Student: A tyrosine in one of the target's loops stands out, with a ring for nonpolar contact and a hydroxyl for hydrogen bonding. The target is a peptidoglycan binding-like domain-containing protein, and the binder is a nanobody.

Target: MHKFSTVKSGSYGTDVIVLQTVLSLLHYTGKDGKPLTIDGGCGTNTVYAINSFQTSMRAYGYECGTNGVNDGCFGESCWKVLGVVM

Starting nanobody: QVQLVESGGGLVQAGGSLRLSCAASGATKKPLSITWFRQAPGKEREFVAAVTWIGSITTYLPSVKGRFTISRDNAKNTVYLQMSSLKPEDTAVYYCGGAHSLFSLRESDIDYWGQGTQVTVSS

Predicted starting complex, target first:
Amino acid sequence: MHKFSTVKSGSYGTDVIVLQTVLSLLHYTGKDGKPLTIDGGCGTNTVYAINSFQTSMRAYGYECGTNGVNDGCFGESCWKVLGVVM
Amino acid sequence: QVQLVESGGGLVQAGGSLRLSCAASGATKKPLSITWFRQAPGKEREFVAAVTWIGSITTYLPSVKGRFTISRDNAKNTVYLQMSSLKPEDTAVYYCGGAHSLFSLRESDIDYWGQGTQVTVSS
């Protein structure tokens, strides 16, 4: 069973590629309003999309930030609400 | 706490159409996805179609793709399954399930179930 790591600013690798792919599928964008580049590197645009996702989840009653605030960190609670199991 | 109520089932001639509804109520925490399953007598529950509330991502059982359309109405907290070109093999009890995750396609991933609605397709 693959356990996803926390994706945050500066994260790099396969888990970032998976996250960028899923966030793009869900129509989240970077800060520039454009589709995320799926390059495996968590930069400013990927962090923006993570924050957007956290805002959406909070609106639906799901917490995946920190104490009701977006933290730009896609951790275990965020992976759980995605339902991605690898 | 979350209640899912299916409706719209019935008896229909082969080639006909039905629209099933799955209405969510009684919850402050909205399911992130709604999935339709069906169960024919003597068979296991079978995935039919799913939709996410965010991104409107839809997934279909291959044998119903092109005939069934899943959609949602946020204002009514309701998900619809439009069934067209119905065949006798579509006869089953149809269940909607809600999950606290976006991509919940397996029966075991479902957190809430409705009671089901019967669809019978005659020759």
């Amino acid at each position: 069973m693959h356990k996803f790591s926390t994706v945050k600013s500066g994260s790099y690798g396969t888990d970032v590629i998976v996250l960028q792919t899923v966030l793009s599928l869900l129509h989240y964008t970077g800060k520039d309003g454009k589709p995320l580049t799926i390059d495996g590197g968590c930069g400013t645009n990927t962090v923006y999309a993570i924050n957007s996702f956290q805002t959406s989840m909070r609106a639906y009653g799901y917490e995946c930030g920190t104490n009701g605030v977006n933290d730009g960190c896609f951790g275990e609670s965020c992976w759980k609400v995605l339902g991605v199991v690898m | 706490q979350v209640q899912l109520v299916e409706s719209g089932g019935g008896l229909v001639q082969a080639g006909g159409s039905l629209r099933l509804s799955c209405a969510a109520s009684g919850a402050t925490k909205k399911p992130l996805s709604i999935t339709w399953f069906r169960q024919a007598p003597g068979k296991e529950r079978e995935f039919v179609a799913a939709v996410t509330w965010i991104g409107s991502i839809t997934t279909y059982l291959p044998s119903v793709k092109g005939r069934f359309t899943i959609s949602r109405d946020n204002a009514k907290n309701t998900v619809y399954l439009q069934m067209s070109s119905l065949k006798p093999e579509d006869t089953a009890v149809y269940y909607c399930g809600g999950a606290h995750s976006l991509f919940s396609l397996r029966e075991s991933d479902i957190d809430y179930w409705g009671q089901g609605t019967q669809v019978t397709v005659s020759s």

Numbering each chain sequentially, how do they meet?

Tutor: That tyrosine is the target's Tyr62. The nanobody's CDR1 loop lies against it and Tyr60, CDR2 reaches Leu25 and Tyr60, and CDR3 meets Leu25, Leu26, Tyr62, Val81 and Leu82. All structures and binding outcomes here come from computation, not measurement. Each round edits the template, meaning the best design so far.

Student: The first round is T28S/S101D/F103T. What happens?

Tutor: The set is predicted to diminish binding sharply. The binder's Phe103 covers the target's Leu25, Leu26 and Leu82, while threonine reaches only Leu82. Asp101 brings a charge beside the target's Val81, and Ser28 loses a faint contact. Losing the ring is a plausible cause, though the edits are not separated.

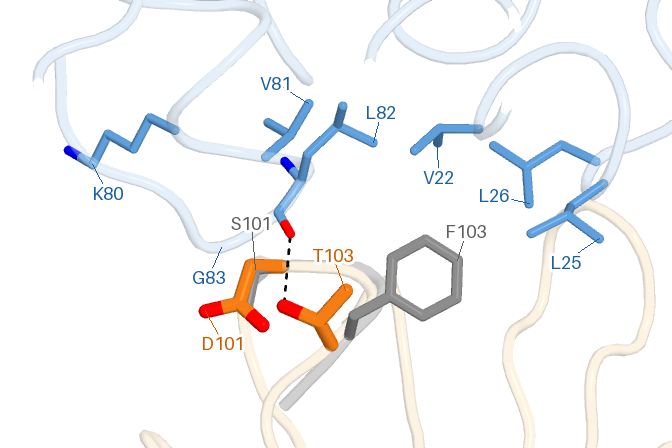
F103T and S101D near the target's Leu25, Leu26, Val81 and Leu82, with old side chains gray, new ones orange and target residues blue. In every panel, a dashed line is a polar contact in that particular model; the text follows the consensus of the predictions, so the two can differ.

Student: What about S104R, in CDR3?

Tutor: It is predicted to boost binding and enters the template. Serine has no lasting contact, whereas arginine reaches the target's Gly83. Its long side chain probably extends the interface, outweighing the binder's lost Ser101 contact with the target's Val81.

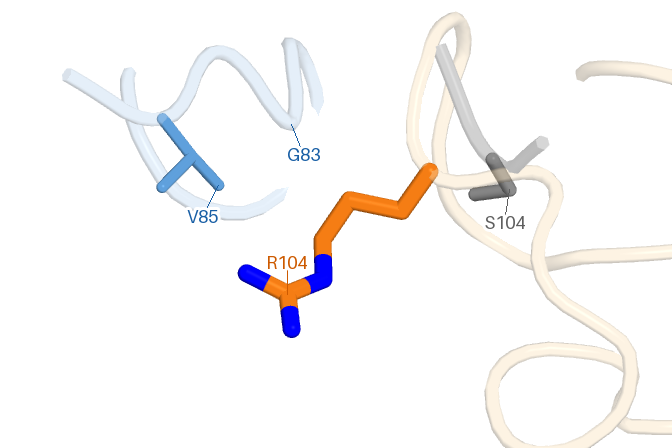
S104R beside the target's Gly83 and Val85.

Student: How does I57F fare, in CDR2?

Tutor: A large drop in binding is predicted, so the template stands. The binder's Ile57 rests against the target's Leu25, but phenylalanine only grazes it. Both are hydrophobic, so the rigid ring may simply fit poorly in this version of the binder.

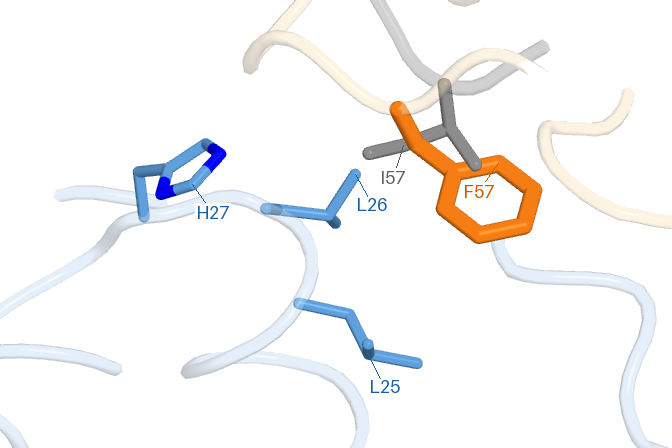
I57F near the target's Leu25, Leu26 and His27.

Student: And K30L/H100Y/L102Y?

Tutor: Together they are predicted to diminish binding greatly, and the variant cannot be placed reliably. In the template, the binder's Lys30 hydrogen-bonds through its backbone to the target's Tyr60 and Tyr62, His100 bonds to Tyr62, and Leu102 touches the target's Phe53 and Leu82. Two tyrosines might crowd the site, but no single edit can be blamed.

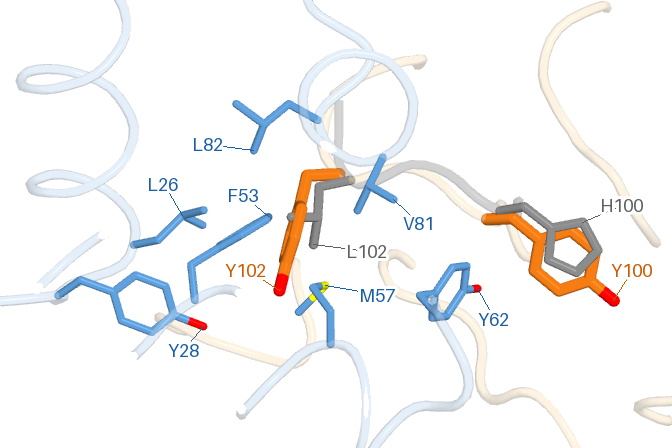
L102Y and H100Y with the target's Phe53, Tyr62, Val81 and Leu82.

Student: What does L32M do, in CDR1?

Tutor: It is predicted to diminish binding steeply. Methionine touches the same target residues as leucine: Met57, Tyr60, Tyr62 and Val81. Elsewhere, the binder's Leu102 trades the target's Phe53 for Leu26, and Phe103 loses its template contact with the target's Val22. Leucine's shape may help seat CDR3, though the contacts hardly explain so large an effect.

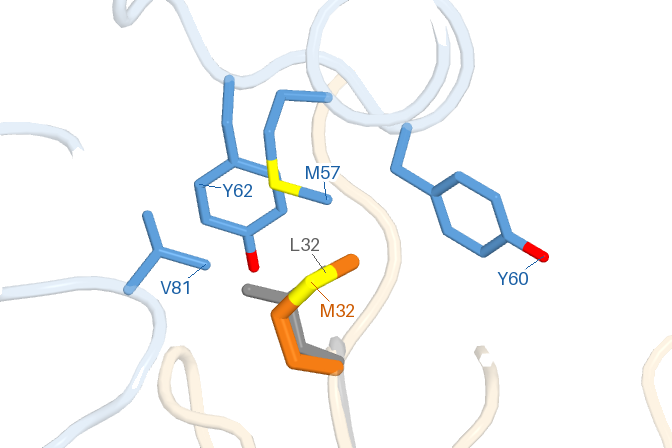
L32M among the target's Met57, Tyr60, Tyr62 and Val81.

Student: What comes of F103V?

Tutor: Predicted binding falls heavily, and the complex has no trustworthy arrangement. The binder's Phe103 spans the target's Val22, Leu25, Leu26 and Leu82. Valine is nonpolar too, but presumably too short to cover that patch. Here the edit stands alone, so the loss can be tied to this position.

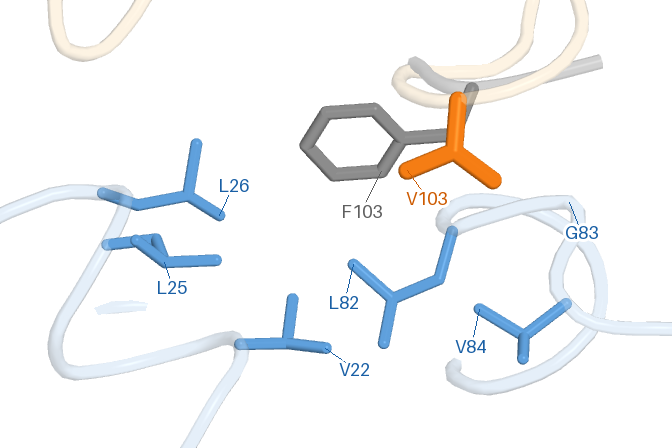
F103V near the target's Val22, Leu25, Leu26 and Leu82.

Student: Suppose the edits are T28I/P31G/I57M?

Tutor: They are predicted to diminish binding severely, leaving the binder's placement uncertain. Its Thr28 and Pro31 only brush the target, while Ile57 meets the target's Leu25. Replacing rigid proline with flexible glycine could loosen CDR1, but that is a guess.

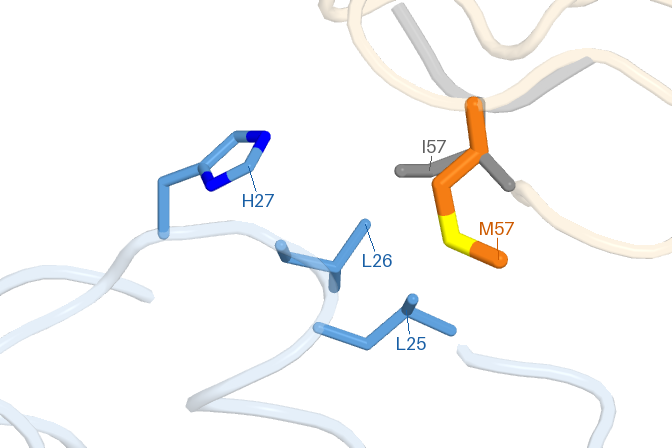
I57M, with the variant laid onto the earlier design's pose, near the target's Leu25, Leu26 and His27.

Student: How about I57F/L102H?

Tutor: Predicted binding is about unchanged, and the template stays. The binder's His102 keeps leucine's contacts, adds the target's Leu26, and makes a backbone hydrogen bond to Leu82 alongside the one to Val81. Phe57 now settles against the target's Leu25, which the binder's Phe103 releases. Since I57F alone is strongly unfavorable, histidine appears to compensate.

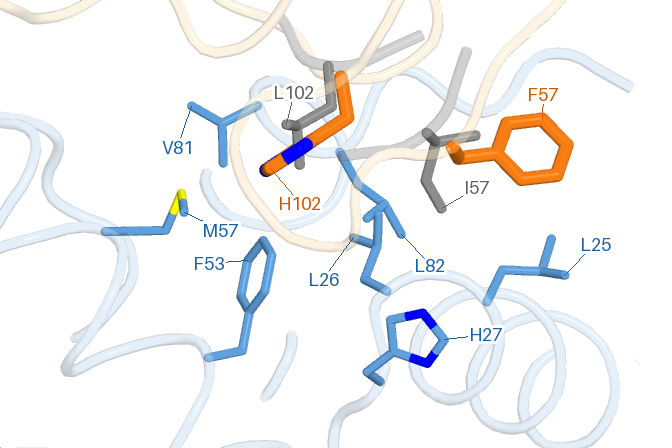
L102H and I57F with the target's Leu25, Leu26, Val81 and Leu82.

Student: What is the result of L32I?

Tutor: This swap is predicted to diminish binding markedly. Isoleucine keeps the target's Tyr60 and Tyr62 but misses Met57 and Val81, perhaps because it branches closer to the backbone. As with methionine, the binder's Leu102 slips off the target's Phe53, again suggesting that shape at position 32 influences CDR3.

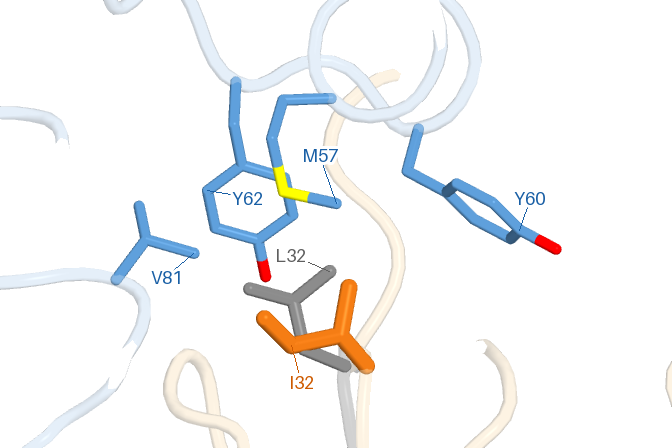
L32I among the target's Met57, Tyr60, Tyr62 and Val81.

Student: And I57R?

Tutor: Arginine there is predicted to diminish binding. Like isoleucine, it touches the target's Leu25, but the binder's Phe103 loses that residue. A charged side chain may be a poorer partner for this nonpolar surface.

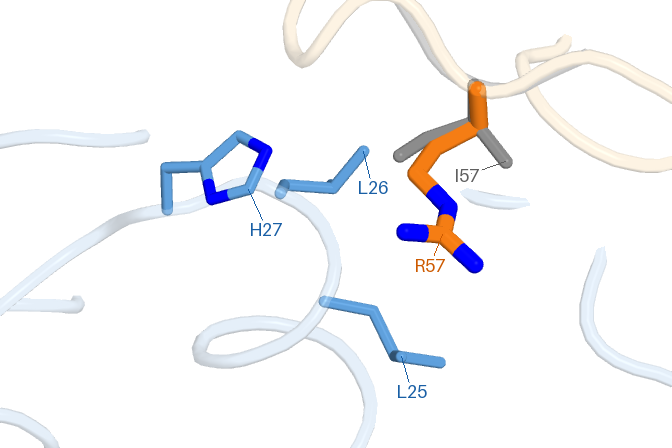
I57R near the target's Leu25, Leu26 and His27.

Student: Where does H100D/F103M lead?

Tutor: To weaker predicted binding, so neither edit is kept. The binder's Asp100 preserves histidine's hydrogen bond to the target's Tyr62. Met103 holds the backbone bond to the target's Leu82 and touches Gly83, but abandons Val22, Leu25 and Leu26. That uncovered patch is a likely cost, although the new charge could contribute.

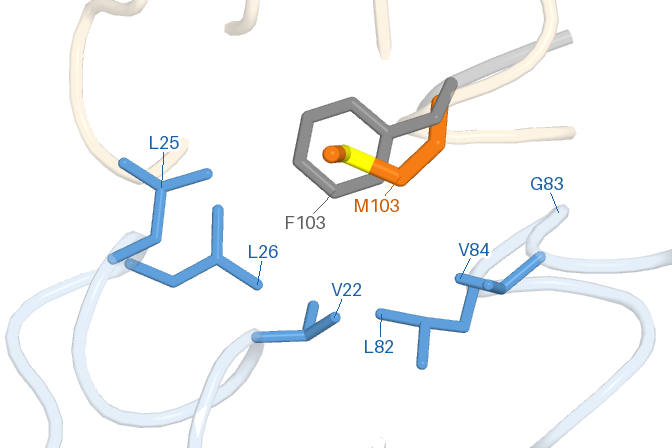
F103M near the target's Val22, Leu25, Leu26 and Leu82.

Student: What happens with S56G/L102H?

Tutor: The pair is predicted to boost binding and joins the template. The binder's His102 retains leucine's contacts with the target's Phe53 and Leu82, and again bonds through its backbone to both Val81 and Leu82. Binder position 56 has no stable contact before or after, though glycine might let CDR2 bend more easily. The extra bond may help, but the credit belongs to the pair.

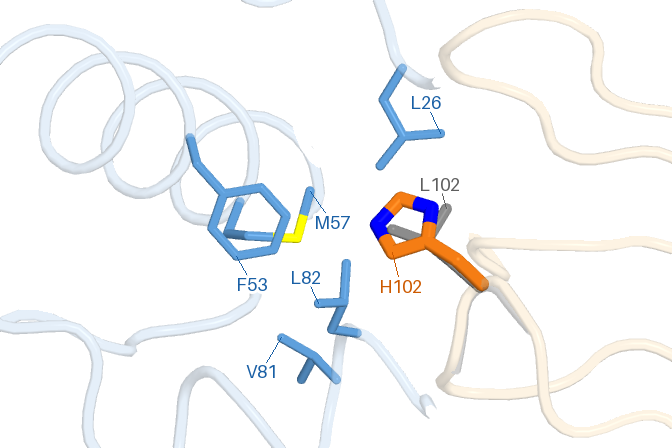
L102H with the target's Phe53, Val81 and Leu82.

Student: How does W53I/H102W/F103E compare?

Tutor: It is predicted to diminish binding drastically. The binder's Ile53 still meets the target's Tyr60, as tryptophan does. Trp102 gains the target's Leu26 but loses Phe53 and the backbone bond to Leu82, and Glu103 holds no lasting contact. Excess bulk and a charge facing a hydrophobic patch could both be responsible.

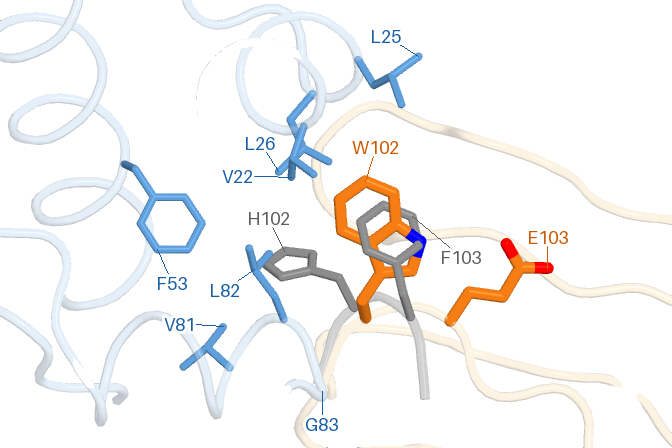
H102W and F103E near the target's Leu25, Leu26, Phe53 and Leu82.

Student: And F103N/R104A?

Tutor: Much weaker binding is predicted. The binder's Asn103 leaves the hydrophobic patch and hydrogen-bonds to the backbone of the target's Gly83. Ala104 loses arginine's contacts with the target's Gly83 and Val85, and the binder's His102 gives up its backbone bond to Leu82. The new polar contacts seem a poor exchange for so much lost surface.

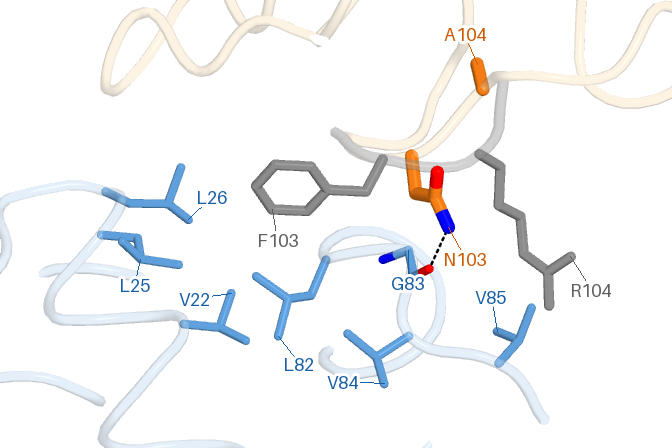
F103N and R104A near the target's Leu82, Gly83 and Val85.

Student: What do I57F/A99S/S101A do?

Tutor: They are predicted to boost binding, and all are carried forward. The binder's Ala101 nestles against the target's Val81, which serine only skims, plausibly a better nonpolar match. Ser99, like alanine, just brushes the target's Tyr62. Phe57 takes over isoleucine's contact with the target's Leu25, and the binder's Phe103 lets go of it. The binder's Thr52, Gly55 and His102 also gain contacts with the target's Leu26, His27 and Met57, respectively. No edit earns sole credit, but Phe57 is again tolerated alongside His102.

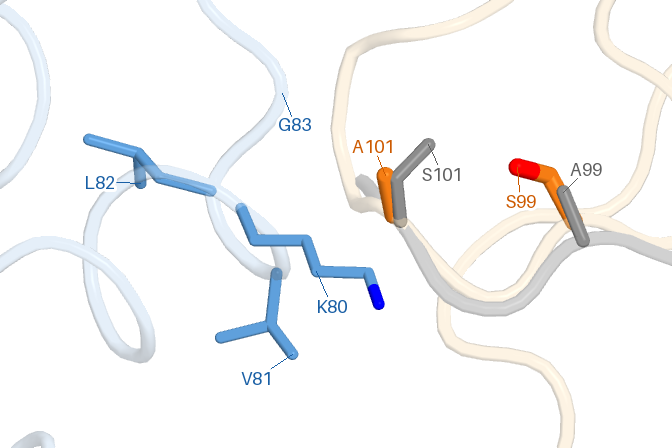
S101A and A99S, with the target's Lys80, Val81, Leu82 and Gly83.

Student: What about T52S, in CDR2?

Tutor: That edit is predicted to diminish binding greatly, and the template is unchanged. The binder's Thr52 leans on the target's Leu26, while serine scarcely reaches it. Serine lacks only a methyl group, which probably supplies the contact and may also steady the loop.

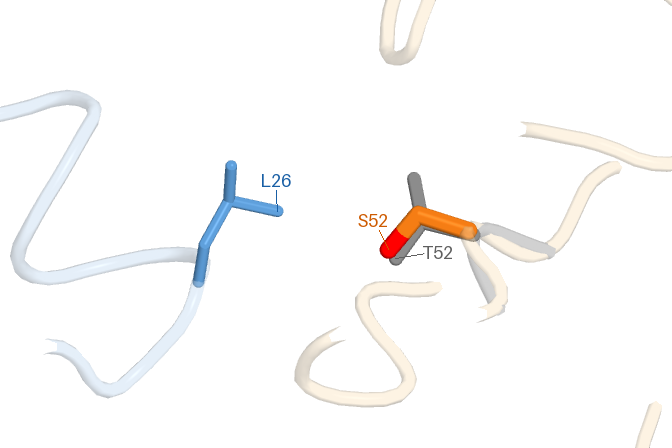
T52S beside the target's Leu26.

Student: Which design comes out best overall?

Tutor: The one carrying S56G/I57F/A99S/S101A/L102H/S104R. It is predicted to bind far better than the starting nanobody, with a confidently modelled interface.

Its sequence: QVQLVESGGGLVQAGGSLRLSCAASGATKKPLSITWFRQAPGKEREFVAAVTWIGGFTTYLPSVKGRFTISRDNAKNTVYLQMSSLKPEDTAVYYCGGSHAHFRLRESDIDYWGQGTQVTVSS

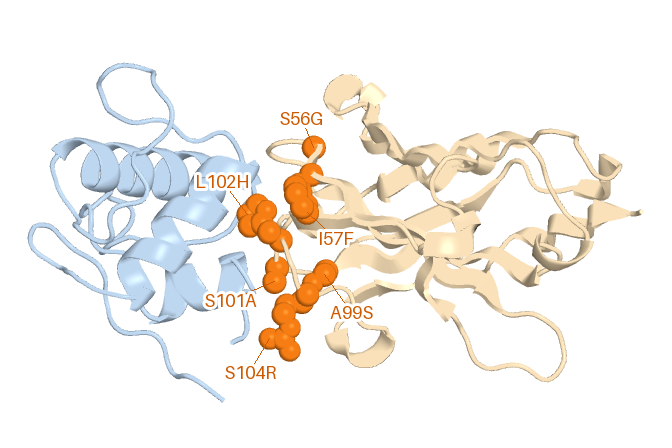
The whole final complex, with the target pale blue, the binder pale orange and side chains that differ from the start as orange spheres.

Student: So what does this target want from a binder?

Tutor: The predictions favor close-fitting cover of its hydrophobic surfaces, secured by backbone hydrogen bonds. In CDR3, that means phenylalanine at 103 over the target's Val22, Leu26 and Leu82, histidine at 102 with backbone bonds to Val81 and Leu82, and arginine at 104 reaching Gly83 and Val85. Small, nonpolar alanine at 101 is part of a favored combination.

In CDR1, they favor leucine at 32, against the target's Met57, Tyr60, Tyr62 and Val81. The binder's Lys30, Trp53 and His100 also hold those tyrosines, though none is varied alone. In CDR2, they favor threonine at 52 and a nonpolar side chain at 57, with phenylalanine tolerated only in designs that also have His102.

The predictions argue against smaller, polar or charged replacements at 103, arginine at 57, and probably large aromatics at 102. Even conservative swaps at 32 and 52 are best avoided, since shape appears to matter there as much as chemical class.